The starting design is a nanobody modelled against the lactose/cellobiose-specific IIA subunit of a Bacillota phosphotransferase system. It sits on a helical face of the target, with all three CDR loops in contact. Every structure and binding verdict here comes from computation, not experiment.

Target sequence: MATEEQIFTIISATGTAKSMYMKALDEYKKNNVEQAEKLMKEGDQCLVDGHKIHSGLVQEEASGNAQDVSLILVHAEDQFMSAETIKTMVKEFMAVYSELNTLRQSATQNK

Starting nanobody: QVQLVESGGGLVQAGGSLTLSCVASGRTFGIGAMGWFRQAPGKEREFVAAITLFEDLTNYADSVKGRFTISRDDAKNTVYLQMNSLKPEETAVYYCAAGRAGLVPSSPGSYAYWGQGTQVTVSS

Here is the predicted structure of the unmutated complex.
Amino acid sequence: MATEEQIFTIISATGTAKSMYMKALDEYKKNNVEQAEKLMKEGDQCLVDGHKIHSGLVQEEASGNAQDVSLILVHAEDQFMSAETIKTMVKEFMAVYSELNTLRQSATQNK
Amino acid sequence: QVQLVESGGGLVQAGGSLTLSCVASGRTFGIGAMGWFRQAPGKEREFVAAITLFEDLTNYADSVKGRFTISRDDAKNTVYLQMNSLKPEETAVYYCAAGRAGLVPSSPGSYAYWGQGTQVTVSS
């Protein structure tokens, strides 16, 4: 059975990860590439902490200790997907800004 | 990095109410949760309540459920503890704490940042 504390920890971890990924994009837009990459890694670490709790719950269920499914547990699950989606989109936007910066450099040099 | 400043403590009669505030400042990005702890003279620091900063999910010690409410105002970087029906044994210094993702809300060791505390005295 997932405890209130375990659900709290997951929600805190996933929310923090999303915040860090969004901040990383902001830093990337400012050409602070090193800081952006650091923030992406910090977001990933937040998700690791959440995944440890989640893996323990999955292992409990696989061992025959049934989990009661609560609405708040389902919400915690959807926050993992939400965080992964944000990470994916941030990586795609960073790739777009990288291409824009390359095009800017080429245009300046070819004038 | 993060500074936490509590306020709102004071003297109140048993059965009364108080609201504590905790304002966070500094490098607050990456903080995933904030909480309240209390410490009576000669006792260990005790968990009271915690809240996540992105979803307003709350967690309470059993001894305060139904009487205390933790909340936050994101625009002010402030967390509140509304304490109702106060008991004399709840006389303590109340501390605000903050931690990163992966914290266990009831564990003081999970919190990296602490305020100076505010005294709450509940008279009989």

Numbering runs sequentially along each chain, with no antibody scheme. Binder residues Ala33, Ala50, Thr52, Leu57, Asn59 and Pro105 surround the target's Phe8, while CDR3 hydrogen-bonds to the target's Glu5 and Thr9. Below, changes are to the binder, and the residues they touch are the target's.

The first step is A101R in CDR3, where alanine rests against Ala13, Thr16 and Cys46. The variant is predicted to bind better and becomes the working design. Arginine forms a salt bridge with Asp49 and hydrogen-bonds to the Gln45 backbone, and the backbone of the binder's Gly102 now bonds to Asp49 too. A long, positive side chain probably reaches polar partners that alanine cannot.

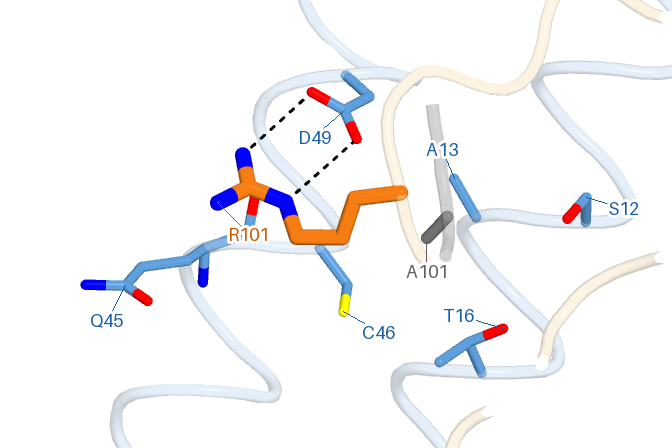
A101R near Gln45, Cys46 and Asp49, with the old side chain gray, the new one orange and target residues blue. Each close-up shows one of several predicted models, with close polar atoms joined by dashes; a bond that most other predictions lack is treated as absent in the text.

V104Y replaces a CDR3 valine that only grazes Glu5 and Thr9. The computed verdict is strongly detrimental. Tyrosine lies against Glu5, but binder residues 101, 102 and 106 each lose a hydrogen bond, suggesting that the ring displaces the loop.

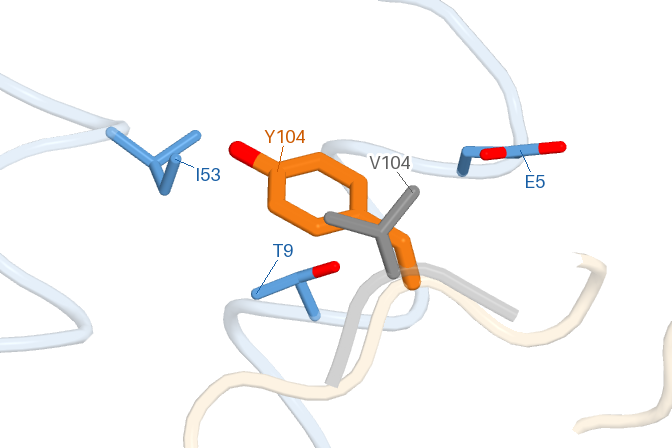
V104Y beside the target's Glu5 and Thr9.

E55S shortens a CDR2 glutamate that leans on Ile11 and hydrogen-bonds to His75. It is a large setback for predicted binding. Serine still bonds to His75 but no longer reaches Ile11, so glutamate's length, and perhaps its charge, seem to matter.

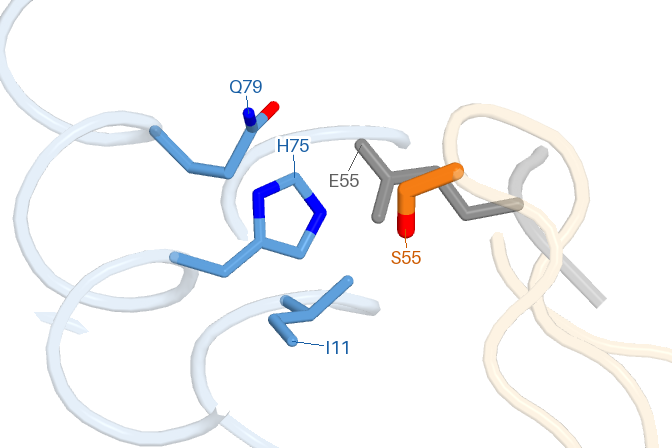
E55S with the target's Ile11, His75 and Gln79.

G102T adds a side chain to the glycine whose backbone bonds to Asp49. Predicted affinity falls sharply. Threonine makes its own hydrogen bond to Asp49, but the backbone bond goes. A branched residue may not fit this turn of CDR3.

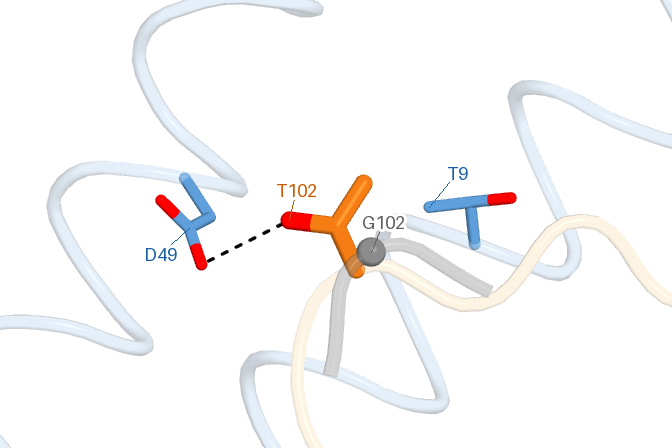
G102T between the target's Thr9 and Asp49.

F29G+T52E alters a CDR1 phenylalanine lying on Ser19, Met20 and Lys23, and a CDR2 threonine against Phe8 and Ser12. The likely result is a severe impairment. The variant has no reliable modelled pose, so its contacts are unknown. Losing the ring or putting a charge beside Phe8 could each be responsible.

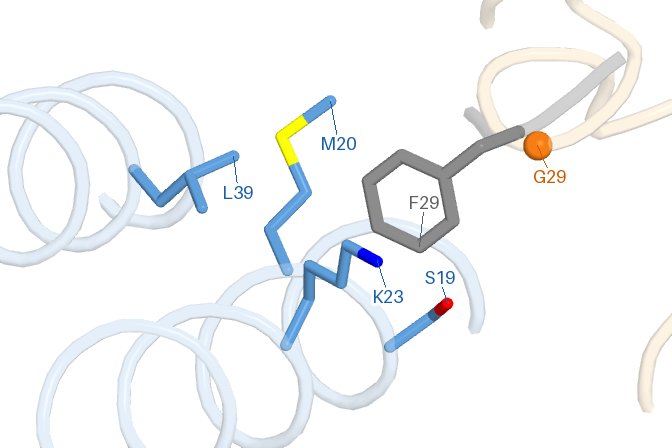
F29G laid onto the earlier design's pose, near Ser19, Met20 and Lys23.

S106N changes a CDR3 serine that holds Glu5 through both backbone and side chain. Predicted binding suffers badly. Asparagine makes neither hydrogen bond, probably because it is too long for the close approach that serine allows.

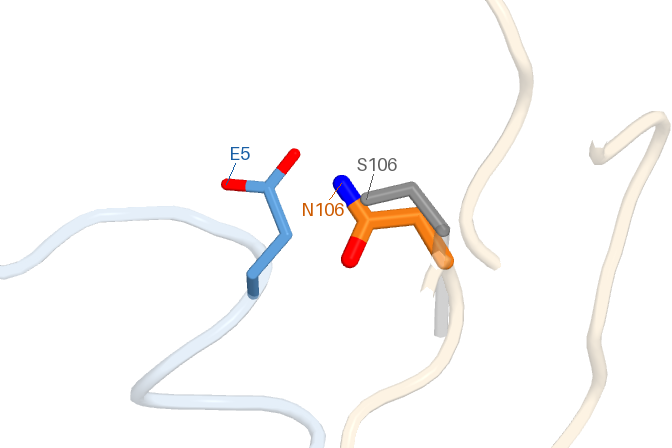
S106N next to the target's Glu5.

L57F+N59H changes two CDR2 residues: leucine touches Ile7, Phe8, Ile11 and Ile72, and asparagine touches Phe8. The pair is expected to bind better and joins A101R in the working design. Phenylalanine keeps leucine's partners and adds Glu4, while histidine hydrogen-bonds to Glu4 and lies against Glu5 and Phe8. The rings plausibly cover this hydrophobic patch and its acidic rim more fully, though this step cannot divide the credit.

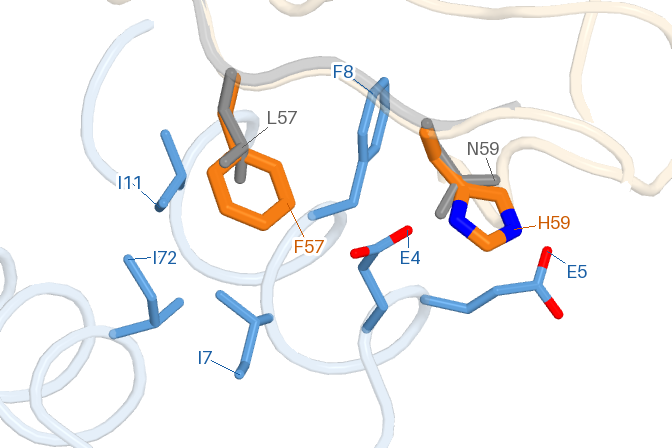
L57F+N59H among the target's Glu4, Glu5, Ile7, Phe8, Ile11 and Ile72.

G30V replaces a CDR1 glycine that just brushes Thr16. The modelled effect on binding is detrimental. Valine gains contact with Met20, which does not explain the decline; the loop may need glycine's flexibility.

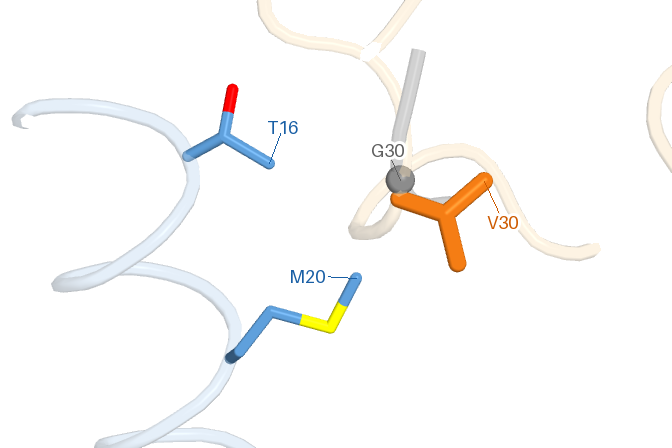
G30V near the target's Thr16 and Met20.

P105V swaps out the CDR3 proline resting on Glu5 and Phe8. Predicted binding takes a large step back. Valine touches the same residues, but the binder's Ser106 loses its backbone bond to Glu5. Proline's rigid ring probably sets the shape of this stretch.

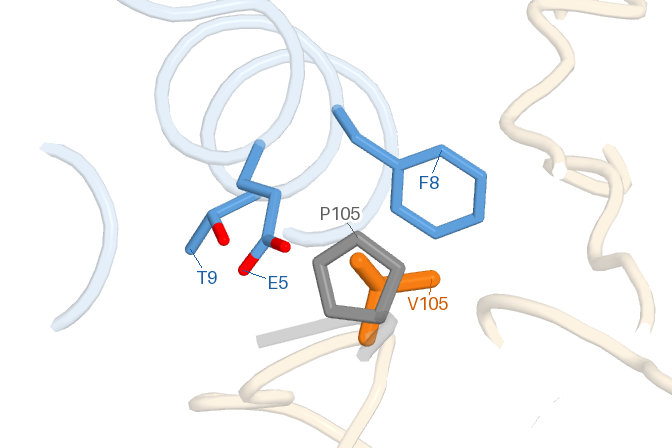
P105V with the target's Glu5, Phe8 and Thr9.

L103Q changes a CDR3 leucine whose backbone bonds to Thr9. Computed affinity goes down. Glutamine keeps that bond, and the contacts offer no explanation for the loss.

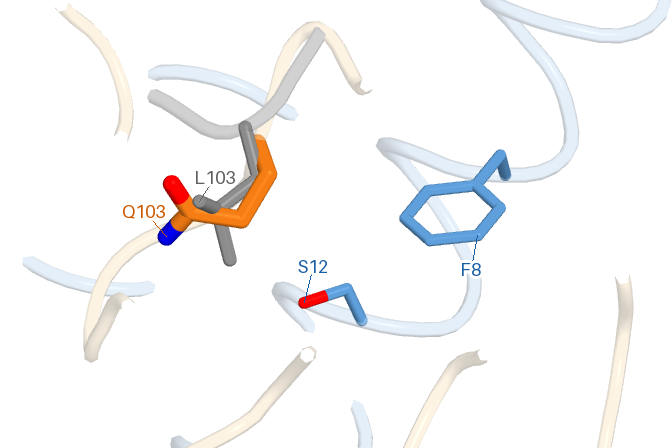
L103Q near the target's Phe8 and Ser12.

L103E puts an acid in place of the same leucine. For binding, the prediction is a wash, and leucine stays. Glutamate keeps the Thr9 bond and adds one to Ser12, perhaps offsetting the bonds lost from binder residue 101 to Gln45 and from 102 to Asp49. Polarity alone therefore seems not to explain glutamine's result.

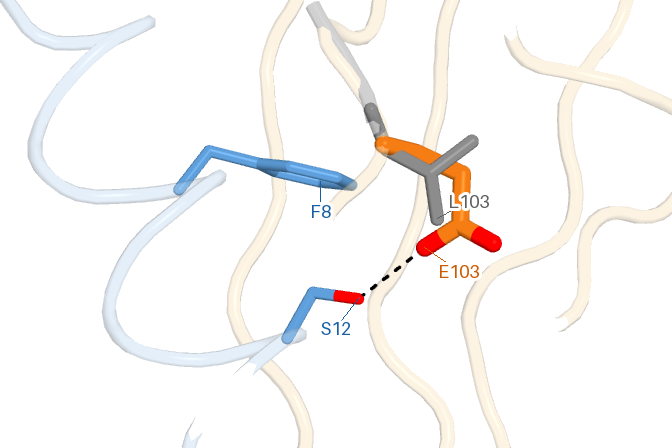
L103E near the target's Phe8 and Ser12.

G30Y+E55Q changes the glycine near Thr16 and the glutamate on Ile11 and His75. Modelled binding suffers. Tyrosine reaches Met20 and hydrogen-bonds to Glu42, while glutamine keeps glutamate's contacts and adds Gln79. Lost flexibility or lost charge could outweigh these gains, and either would fit the earlier results at these positions.

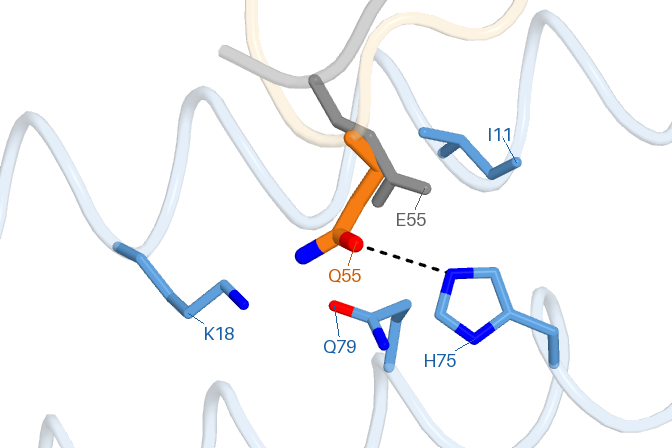
E55Q with the target's Ile11, His75 and Gln79.

F29W+G32A enlarges two CDR1 residues, a phenylalanine that now only skims Lys23 and a glycine lightly touching Ser12 and Thr16. The variant is predicted to bind about as well as the working design and is not kept. Tryptophan spreads over Met20, Lys23 and Leu39, and alanine meets Thr16. Extra contact along this edge appears to buy little.

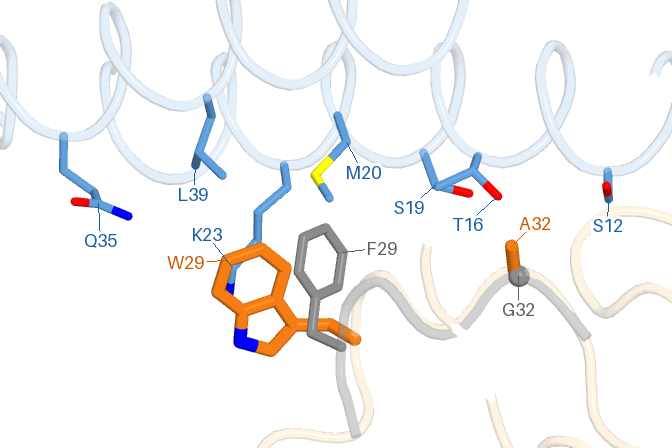
F29W+G32A with the target's Thr16, Met20, Lys23 and Leu39.

F54H+P105K replaces a CDR2 phenylalanine lying over Gly15 and the proline on Glu5 and Phe8. The computed verdict is very unfavorable. Histidine stays over Gly15, but lysine keeps only Glu5, and the binder's Phe57 contact and His59 hydrogen bond with Glu4 disappear. Losing proline may be enough, given P105V, though histidine could contribute.

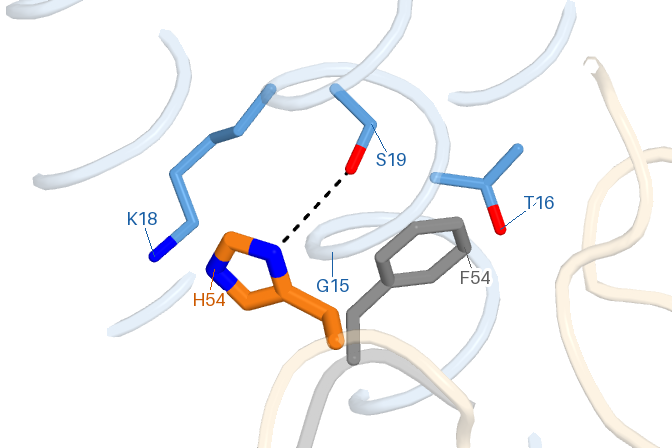
F54H near the target's Gly15, Thr16 and Ser19.

A33G+S106G trims the CDR1 alanine against Phe8 and the serine bonded to Glu5. This is a setback for predicted binding. Gly33 no longer reaches Phe8, and Gly106 keeps only the backbone bond to Glu5. Both small side chains may be useful, but their effects are not separated here.

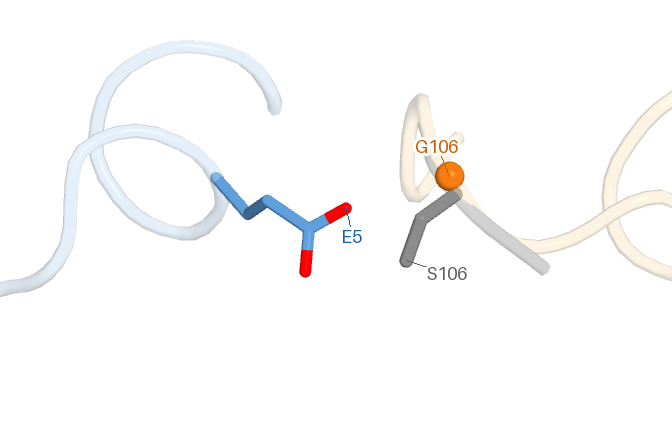
S106G next to the target's Glu5.

H59N restores the original asparagine in place of the histidine that contacts Glu4, Glu5 and Phe8. Expected affinity drops steeply. Asparagine still hydrogen-bonds to Glu4 and touches Phe8, but it no longer packs against either glutamate, and the binder's Phe57 loses Glu4. This isolates histidine as important alongside Phe57, probably for the surface its ring covers.

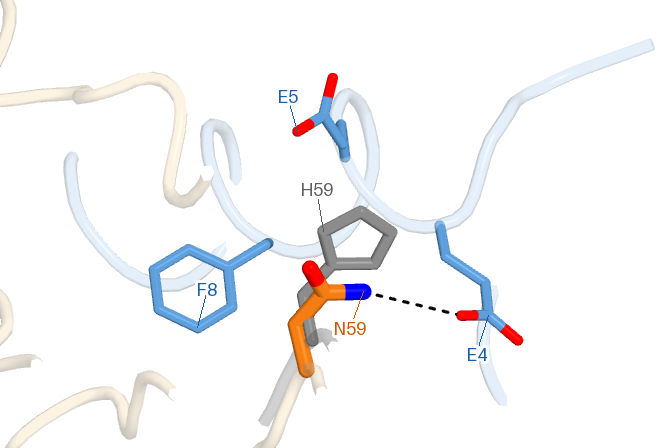
H59N with the target's Glu4, Glu5 and Phe8.

G102L again replaces the glycine bonded to Asp49. The prediction is impaired binding. Leucine loses that bond and only brushes Phe8 and Thr9. As with threonine, a side chain here seems to pull the backbone out of position.

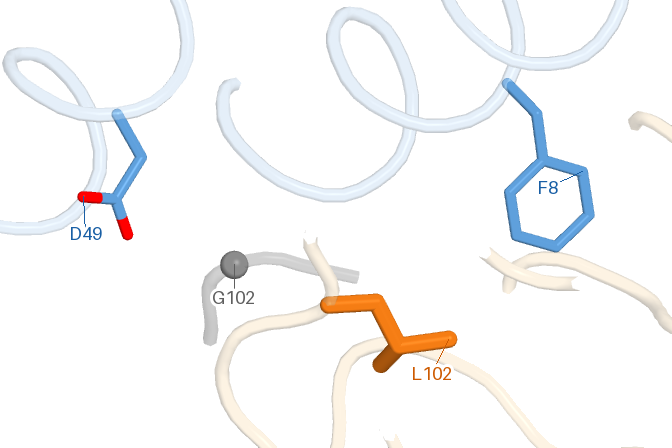
G102L with the target's Phe8 and Asp49.

L103N+S106T changes the CDR3 residues bonded to Thr9 and Glu5, respectively. Computed binding worsens greatly. Asparagine keeps the Thr9 bond, while threonine keeps a side-chain bond to Glu5 but loses the backbone one. That loss echoes S106N, although asparagine at 103 may share the blame.

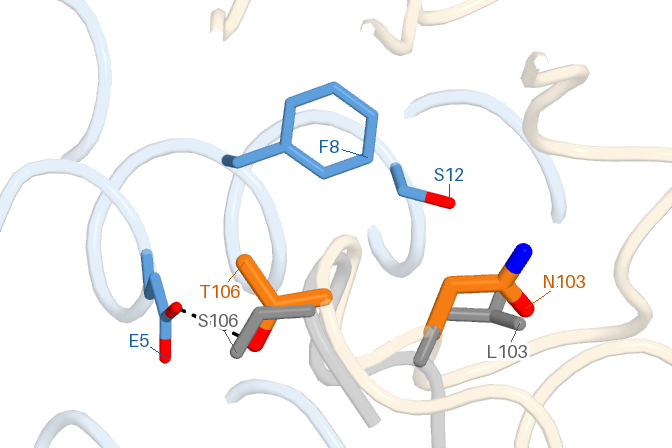
L103N+S106T near the target's Glu5, Phe8 and Ser12.

G32W+A33S alters the glycine close to Ser12 and Thr16 and the alanine on Phe8. The variant is predicted to bind much worse. Tryptophan finds no stable partner, while serine keeps Phe8 and hydrogen-bonds to Ser12. The bulky ring may distort CDR1, or a hydroxyl may be unwelcome beside Phe8.

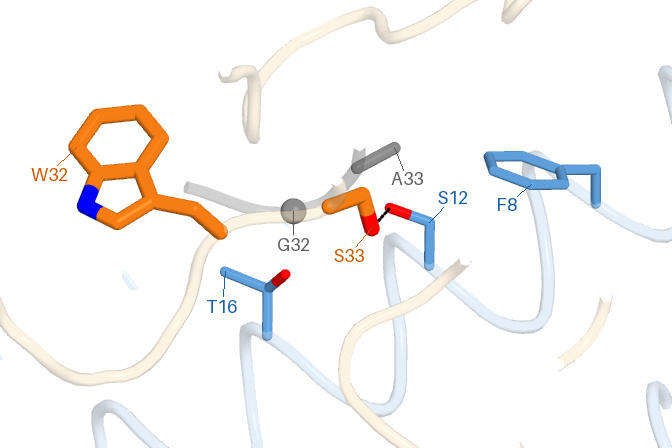
G32W+A33S near the target's Phe8, Ser12 and Thr16.

The best design overall carries A101R+L57F+N59H. Its interface is modelled with confidence, and its predicted binding is far better than that of the starting nanobody.

Final nanobody: QVQLVESGGGLVQAGGSLTLSCVASGRTFGIGAMGWFRQAPGKEREFVAAITLFEDFTHYADSVKGRFTISRDDAKNTVYLQMNSLKPEETAVYYCAAGRRGLVPSSPGSYAYWGQGTQVTVSS

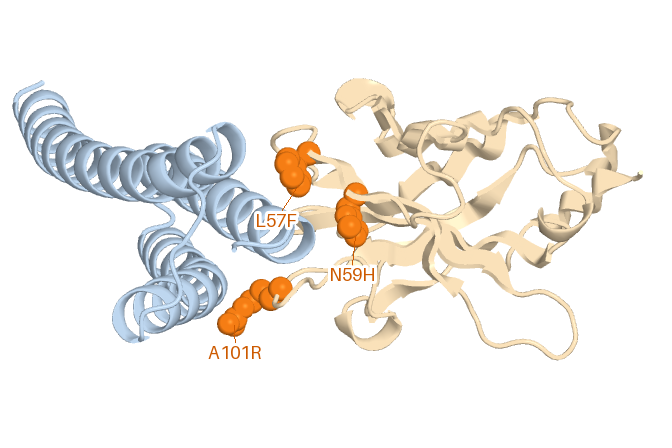
The whole final complex, with the target pale blue, the binder pale orange and the side chains that differ from the start as orange spheres.

On this target, the predictions favor close cover of Phe8 and its hydrophobic neighbors, with polar anchors on either side. In the binder, small residues at 33, 50 and 52 line Phe8, and the aromatic pair Phe57 and His59 extends the cover to Glu4, with the histidine ring especially valuable. Position 101 favors a long, positive side chain that reaches the target's Asp49, and position 55 a glutamate spanning its Ile11 and His75. CDR3 does best with glycine at 102, proline at 105 and serine at 106, which appear to keep its backbone bonded to the target's Asp49, Thr9 and Glu5. Position 103 accepts leucine or glutamate.

The predictions disfavor side chains at binder positions 30 and 102, a large ring at 104, and replacing Pro105 or Ser106. Added contacts are a poor guide on their own, particularly at the CDR1 edge, where they bring no predicted gain.